The target is a copper chaperone from the Terrabacteria group, possibly a single domain of it.

Target sequence: MIQTTIHIDGMMCGMCEAHINDAIRKAFSVKKVSASHGKGTAVVLSEEPLDESQLKHIIDETGYTFVSAQVGEPRKRFLGLF

Starting antibody Fv, numbered sequentially along each chain: VH: QVQLVQSGAEVKKPGSSVKVSCKASGGTLRNRVISWVRQAPGQGLEWMGWIILKAGMINYAQKFQGRVIITADESSNTAYMELNSLKSEDTAVYYCAKPERYRYDGYLTSNGTGFGIWGQGTMVTVSS VL: DIVLTQTPLSLPVSLGDQASISCRSSQSLLDSHGDTLLHWYLQKPGQSPKLLIYKVSNRDSGVPDRFSGSGSGTDFTLKISRVEAEDLGVYFCSQYSDDGIITFGAGTKLELK

Co-folded model of the target and the binder:
């Protein structure tokens, strides 16, 4: 399981979040996606890494702006342990 | 640095419409939020709506729903606010505003930071 | 819509005083992601509003550290530790909710006694 944190500029509300979540779910096989307009991020859980150039393309096509992505392992507190 | 320059003051009759422009320089408006806020003389700030043009996202304050039309033109890098069926109570200074980008290090954006960039304001006077 | 109630509406001070301005919301501003998008602006006479504090407690660039914001839920406070002449004007709190609706408090005029 891999956590990708995507930094996205321009989301203003929950409808913007839904737009991003839907775009990511359509383009990639993911376990969970959660965009946050206040943080300017979308957090994705997937079994395989997400291609960054495809991520940028998908996000930019929504009308919001891809800024960056960081890949890591899900934190233990995120998985509900300890 | 993005700057927002608005169109000049207008005097209107009741029942007419006004369209205020807000031109950006130093950055594109295409995929950025632009918000419109008004202030009647001696009064507080009142949000009217915002637009993100490329995303096709527009949101209006309930009070102005049906009377306000917010648009943007990417080729001229200009946002517009049109207010219809004007009344004397619509006499106000009209501002456009957008978030500013802070600390571009791959993790920080303009999200959730409020409006750091404001136009100079456009006085609209509605009188018979 | 979320109503923001500021108190006091007028705050007379002497230079060097500490000032405290309250903003209370009609419902919690804690959003579904654990963020609180409560901001403070200063408007000086004849000028556009200027952002001071975003997300409750974060100072905008160039804002002196004598300004501080605090609070959670429904109760928020802007403090000025030592008022200077350049701080005079009208202070507004503002929020934007999950559904993208933005509201402002009525303002607090900080003025000399």
């Amino acid at each position: 399981m891999i956590q990708t944190t995507i930094h996205i500029d321009g989301m203003m509300c929950g409808m913007c979040e839904a737009h991003i979540n839907d775009a990511i779910r359509k383009a990639f096989s993911v376990k969970k996606v959660s965009a946050s307009h206040g943080k300017g991020t979308a957090v994705v859980l997937s079994e395989e890494p997400l291609d960054e150039s495809q991520l940028k393309h998908i996000i930019d096509e929504t009308g919001y702006t891809f800024v960056s992505a960081q890949v890591g392992e899900p934190r233990k507190r995120f998985l509900g342990l300890f | 640095q993005v700057q927002l320059v608005q169109s000049g003051a207008e005097v209107k009759k009741p029942g007419s419409s006004v369209k205020v422009s807000c031109k950006a320089s130093g950055g594109t408006l295409r995929n950025r939020v632009i918000s419109w806020v008004r202030q009647a003389p001696g009064q507080g700030l009142e949000w009217m709506g915002w637009i993100i043009l490329k995303a096709g996202m527009i949101n209006y304050a309930q009070k102005f729903q049906g009377r306000v039309i917010i648009t943007a033109d990417e080729s001229s890098n200009t946002a517009y606010m049109e207010l219809n069926s004007l009344k004397s109570e619509d006499t106000a200074v009209y501002y456009c505003a957008k978030p500013e980008r802070y600390r571009y290090d791959g993790y920080l954006t303009s999200n959730g930071t409020g409006f750091g960039i404001w136009g100079q304001g456009t006085m609209v006077t509605v009188s018979s | 819509d979320i109503v923001l109630t500021q108190t006091p509406l007028s705050l007379p001070v002497s230079l060097g005083d500490q000032a405290s301005i309250s903003c209370r919301s009609s419902q919690s501003l804690l959003d579904s992601h654990g963020d609180t998008l409560l901001h403070w602006y200063l408007q000086k006479p004849g000028q556009s509003p200027k952002l001071l504090i975003y997300k409750v407690s974060n100072r905008d660039s160039g804002v002196p550290d004598r300004f501080s914001g605090s609070g959670s839920g429904t109760d928020f406070t802007l403090k000025i530790s030592r008022v200077e002449a350049e701080d005079l004007g009208v202070y507004f709190c503002s929020q934007y909710s999950d559904d993208g609706i933005i509201t402002f408090g009525a303002g607090t005029k900080l003025e000399l006694k």

All structures are models, and every statement about binding is a prediction drawn from them, not a measurement.

The first design substitutes W to I at heavy position 50 and Y to R at heavy position 107. Heavy W50 rests against target M12 and C13, and heavy Y107 against target H7 and Q70. In the presence of both substitutions, predicted binding appears diminished. The isoleucine only grazes M12, while the arginine reaches target V67 and hydrogen-bonds to S68. Lost cover over M12 may be the cost, though neither change is isolated.

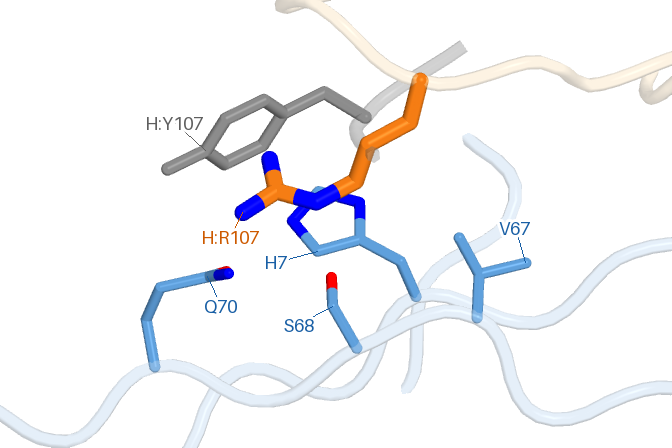
Heavy Y107R near target H7, V67, S68 and Q70, with the old side chain gray, the new one orange and target residues blue. In every panel, a dashed line is a polar contact in that particular model; the text follows the consensus of the predictions, so the two can differ.

Design 2 substitutes K to L at heavy position 54 and D to S at light position 31. The lysine hydrogen-bonds to the target D60 backbone and contacts G63; the aspartate skims target H37. With these installed, the binder is expected to prove inferior. Leucine keeps G63 but cannot donate the hydrogen bond, serine makes no lasting contact, and light H33 loses its bond to target E17. The missing polar contacts plausibly account for the decline.

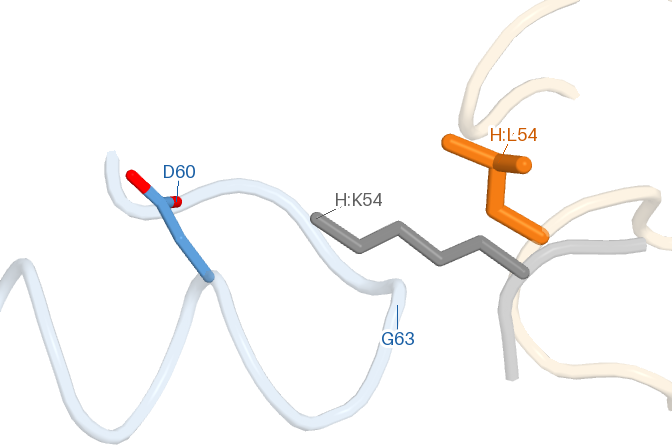
Heavy K54L with target D60 and G63.

Design 3 substitutes H to F at light position 33 and G to L at light position 100. The histidine, in CDR-L1, bonds to target E17, A35 and K39, while the glycine lies just within reach of target M12 and C13. The pair makes the antibody bind far worse in the prediction, and no reliable complex emerges. Phenylalanine lacks histidine's polar nitrogens, and leucine may crowd the interface.

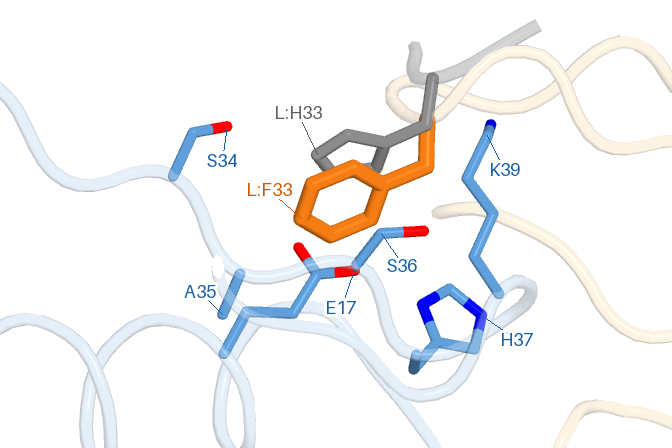
Light H33F overlaid on the earlier pose, with target E17, S34 to H37 and K39.

Design 4 substitutes T to K at heavy position 109 and I to F at light position 102, which lightly touch target D9 and M12, respectively. Predicted binding deteriorates versus the working design, still the starting antibody. The model finds no dependable placement, so the contacts offer no explanation.

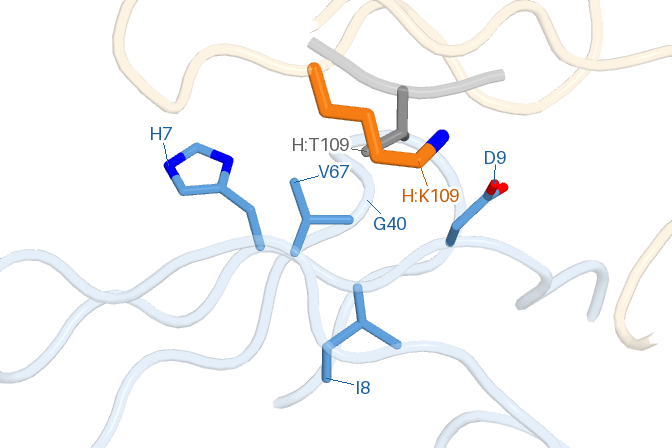
Heavy T109K with target H7, I8, D9, G40 and V67.

Design 5 substitutes V to T at heavy position 33 and K to Y at light position 55. The valine contacts target M12, and the lysine hydrogen-bonds to the target G38 backbone. In this variant, predicted recognition of the target is improved, and both substitutions are carried forward. Threonine keeps M12, while tyrosine keeps the bond and also lies against G38. Heavy R30 newly engages target D9, T65 and V67. An exposed glycine may suit a flat ring, but the credit cannot be divided.

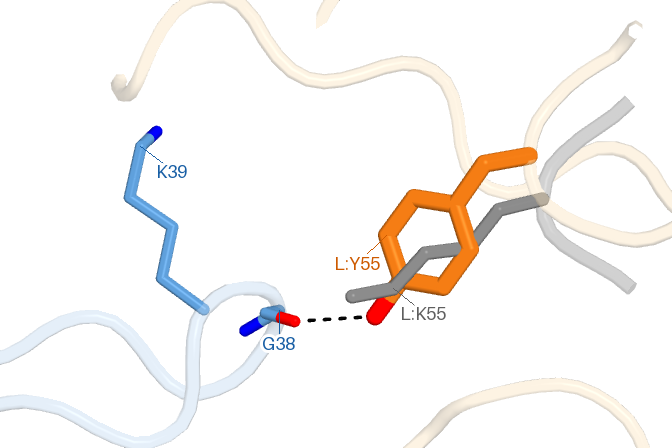
Light K55Y with target G38 and K39.

Design 6 substitutes Y to R at heavy position 107 and L to P at light position 37, which contact target H7 and G38, respectively. In their presence, modeled binding appears diminished. Neither new residue holds a contact, and the pose shifts. Proline may distort CDR-L1, although the arginine has now appeared in both this decline and an earlier one.

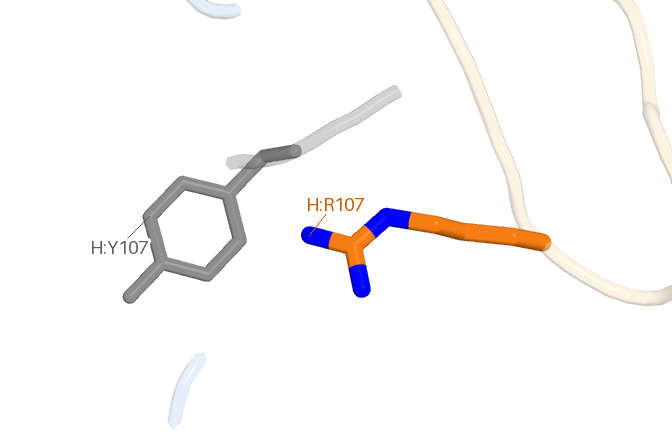
Heavy Y107R, with the previous binder overlaid on the new pose.

Design 7 substitutes H to W at light position 33, the hydrogen-bonding partner of target E17, A35 and K39. With tryptophan installed, the antibody is predicted to be an inferior binder. The larger ring spreads over target S34 to S36, K39 and L81 but forms none of those bonds. Heavy D105 gains a salt bridge to K39, yet the added contacts apparently cannot replace the polar network.

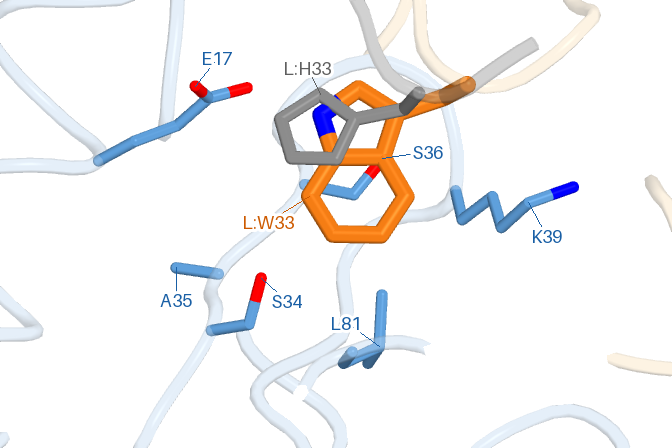
Light H33W with target E17, S34 to S36, K39 and L81.

Design 8 substitutes Y to D at light position 96 in CDR-L3. The tyrosine contacts target M12 and H37 and hydrogen-bonds to the M12 backbone. The substitution makes the antibody bind far better in the model, and it joins the working design. Aspartate hardly reaches M12, but heavy P99 now meets that methionine and light D35 regains contact with target G38. Removing the bulky ring may let the target settle more snugly.

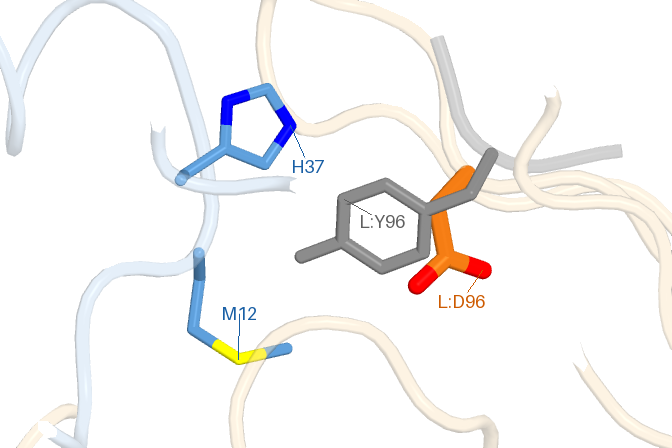
Light Y96D with target M12 and H37.

Design 9 substitutes D to Y at light position 35, which lies against target G38 and forms a salt bridge with K39. Predicted binding deteriorates sharply versus the working design, and the complex cannot be placed with confidence. Loss of the negative charge facing K39 is a likely cause.

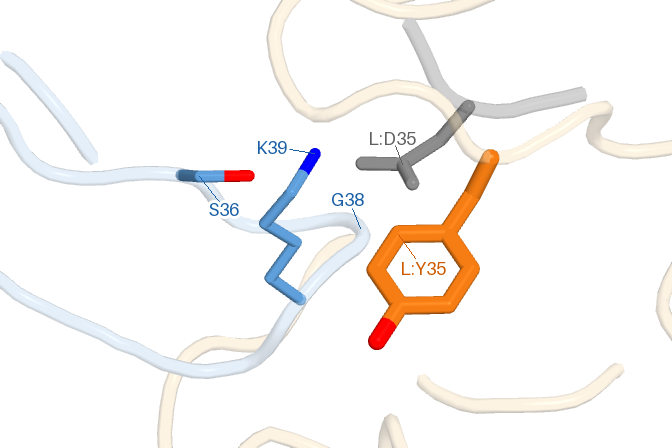
Light D35Y overlaid on the earlier pose, with target S36, G38 and K39.

Design 10 substitutes L to F at heavy position 53 and Y to H at heavy position 107. The leucine grazes target G63, and the tyrosine rests on target H7. Predicted recognition is about equal to that of the working design, which stays unchanged. Phenylalanine remains marginal, and histidine adds a hydrogen bond to H7 without evident benefit, suggesting that both positions are peripheral.

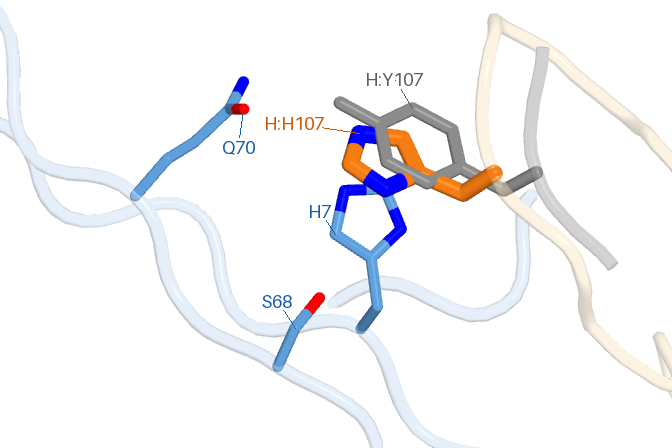
Heavy Y107H with target H7, S68 and Q70.

Design 11 substitutes R to G at heavy position 30 and N to Y at heavy position 31, in CDR-H1. The arginine forms a salt bridge with target D9 and contacts T65 and V67; the asparagine touches target G10. In the presence of this pair, predicted binding appears greatly diminished. Both positions disengage, and heavy K54 and P99 lose their hold on target D60 and M12. This loop probably helps anchor the wider interface.

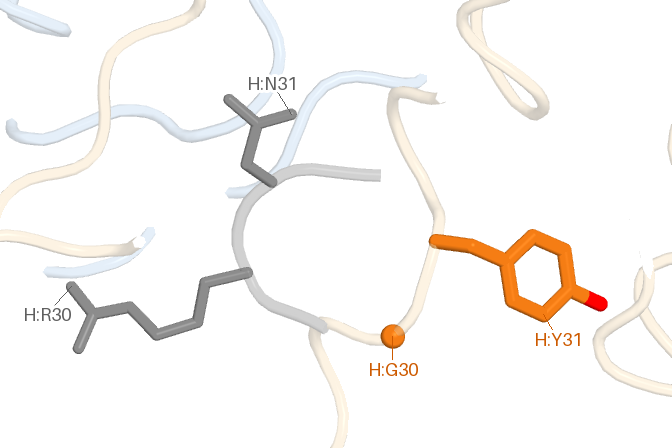
Heavy R30G and N31Y, with the previous binder overlaid on the new pose.

Design 12 substitutes N to K at heavy position 111 and D to L at light position 35. The asparagine bonds to the backbone of target I8, G10 and M11, and the aspartate pairs with target K39. With these installed, the binder is expected to prove far inferior, and its placement is uncertain. Both changes remove polar partners, and either could be responsible.

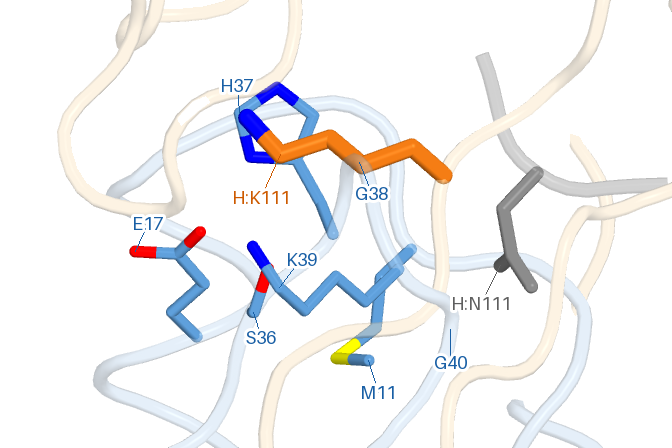
Heavy N111K overlaid on the earlier pose, with target M11, E17 and S36 to G40.

Design 13 substitutes T to R at heavy position 109 and L to V at light position 30. The threonine hydrogen-bonds to target D9; the leucine has no stable contact. Together the changes make the antibody bind better in the prediction, and both are retained. Neither new residue engages the target steadily. Instead, heavy R101 forms a salt bridge with D9, while heavy Y107, S110 and N111 lose contacts. The benefit may be indirect, through a rearranged CDR-H3.

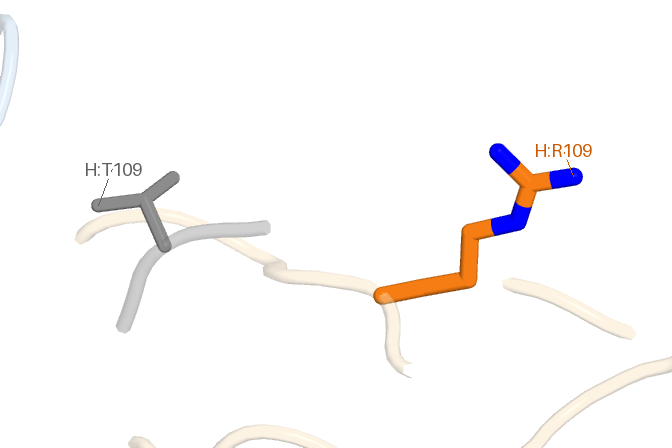
Heavy T109R, with the previous binder overlaid on the new pose.

Design 14 substitutes T to Y at heavy position 33, beside target M12, and H to F at light position 33, which bonds to target E17, A35 and K39. Modeled binding deteriorates greatly versus the working design. Tyrosine still touches M12, but phenylalanine merely rests against A35 and S36, and heavy R30 releases target D9 and T65. The result again suggests a need for histidine's hydrogen bonds, though the tyrosine's bulk may contribute.

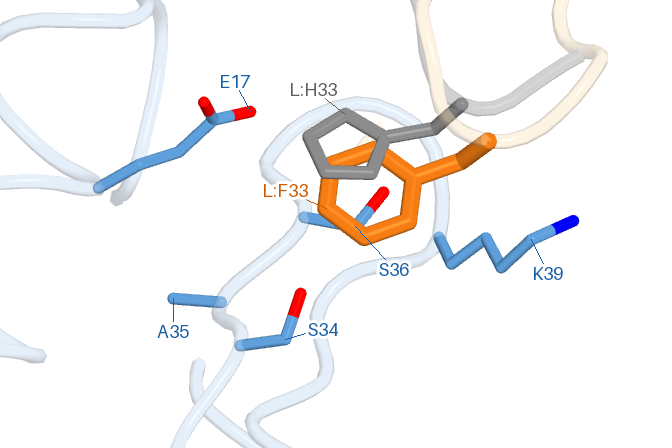
Light H33F with target E17, S34 to S36 and K39.

Design 15 substitutes D to G at light position 35 and L to T at light position 37. The aspartate bonds to target S36 and K39, and the leucine covers target G38. Predicted recognition is far poorer than in the working design, with no trustworthy pose. The pair probably strips away much of the grip on this stretch.

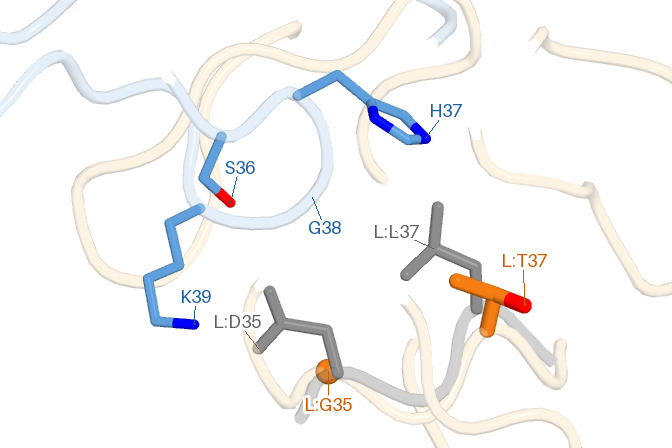
Light D35G and L37T overlaid on the earlier pose, with target S36 to K39.

Design 16 substitutes D to N at light position 35, the partner of target S36 and K39. In the presence of asparagine, predicted binding appears greatly diminished, and no reliable complex forms. Asparagine has nearly the same size as aspartate, which points to charge as the requirement, consistent with the tyrosine, leucine and glycine variants.

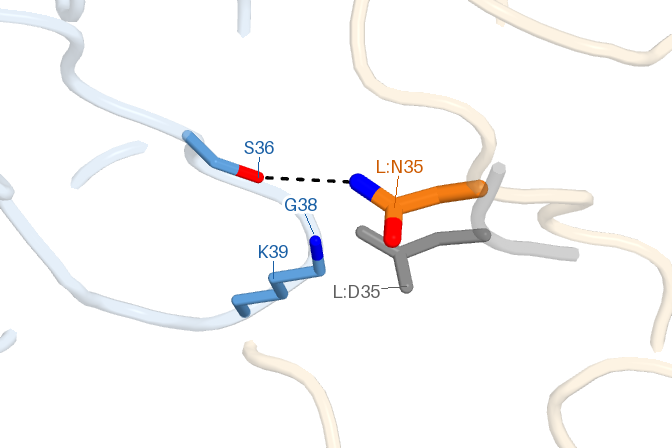
Light D35N with target S36, G38 and K39.

Design 17 substitutes Y to R at light position 55, where the tyrosine lies against target G38 and bonds to its backbone. With arginine installed, the binder is expected to prove far inferior. The bond survives but the ring contact is lost, and heavy R30, R101 and T113 lose contacts with target T65, D9 and M12, respectively. Lysine also offered only the bond, so the ring likely helps seat the target.

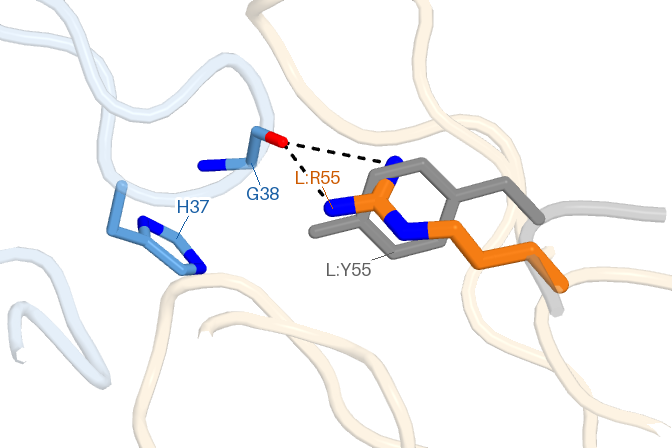
Light Y55R with target H37 and G38.

The best overall is design 13, carrying heavy V33T and T109R and light L30V, K55Y and Y96D. It has a confidently modeled interface and is predicted to bind far better than the starting antibody.

Final sequence: VH: QVQLVQSGAEVKKPGSSVKVSCKASGGTLRNRTISWVRQAPGQGLEWMGWIILKAGMINYAQKFQGRVIITADESSNTAYMELNSLKSEDTAVYYCAKPERYRYDGYLRSNGTGFGIWGQGTMVTVSS VL: DIVLTQTPLSLPVSLGDQASISCRSSQSLVDSHGDTLLHWYLQKPGQSPKLLIYYVSNRDSGVPDRFSGSGSGTDFTLKISRVEAEDLGVYFCSQDSDDGIITFGAGTKLELK

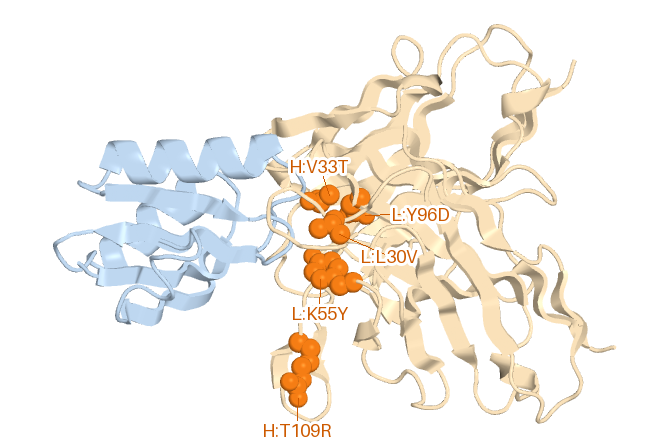
The final complex, with the target pale blue, the binder pale orange and side chains that differ from the start as orange spheres.

Along target S36 to K39, the predictions favor a negative charge at light 35 facing K39, tyrosine at light 55 against G38, and histidine at light 33, which also reaches E17 and A35. Target M12 is best accommodated by heavy T33, W50, I52, P99 and T113, with aspartate replacing the bulky tyrosine at light 96. Around target D9 and T65, the favored arrangement uses arginines at heavy 30, 32 and 101, with heavy K54 bonding to the nearby D60 backbone. The predictions argue against neutralizing light 35, trading the light 33 histidine for a larger or nonpolar ring, or placing arginine at light 55. On evidence from paired substitutions only, they also discourage shrinking heavy W50 or R30.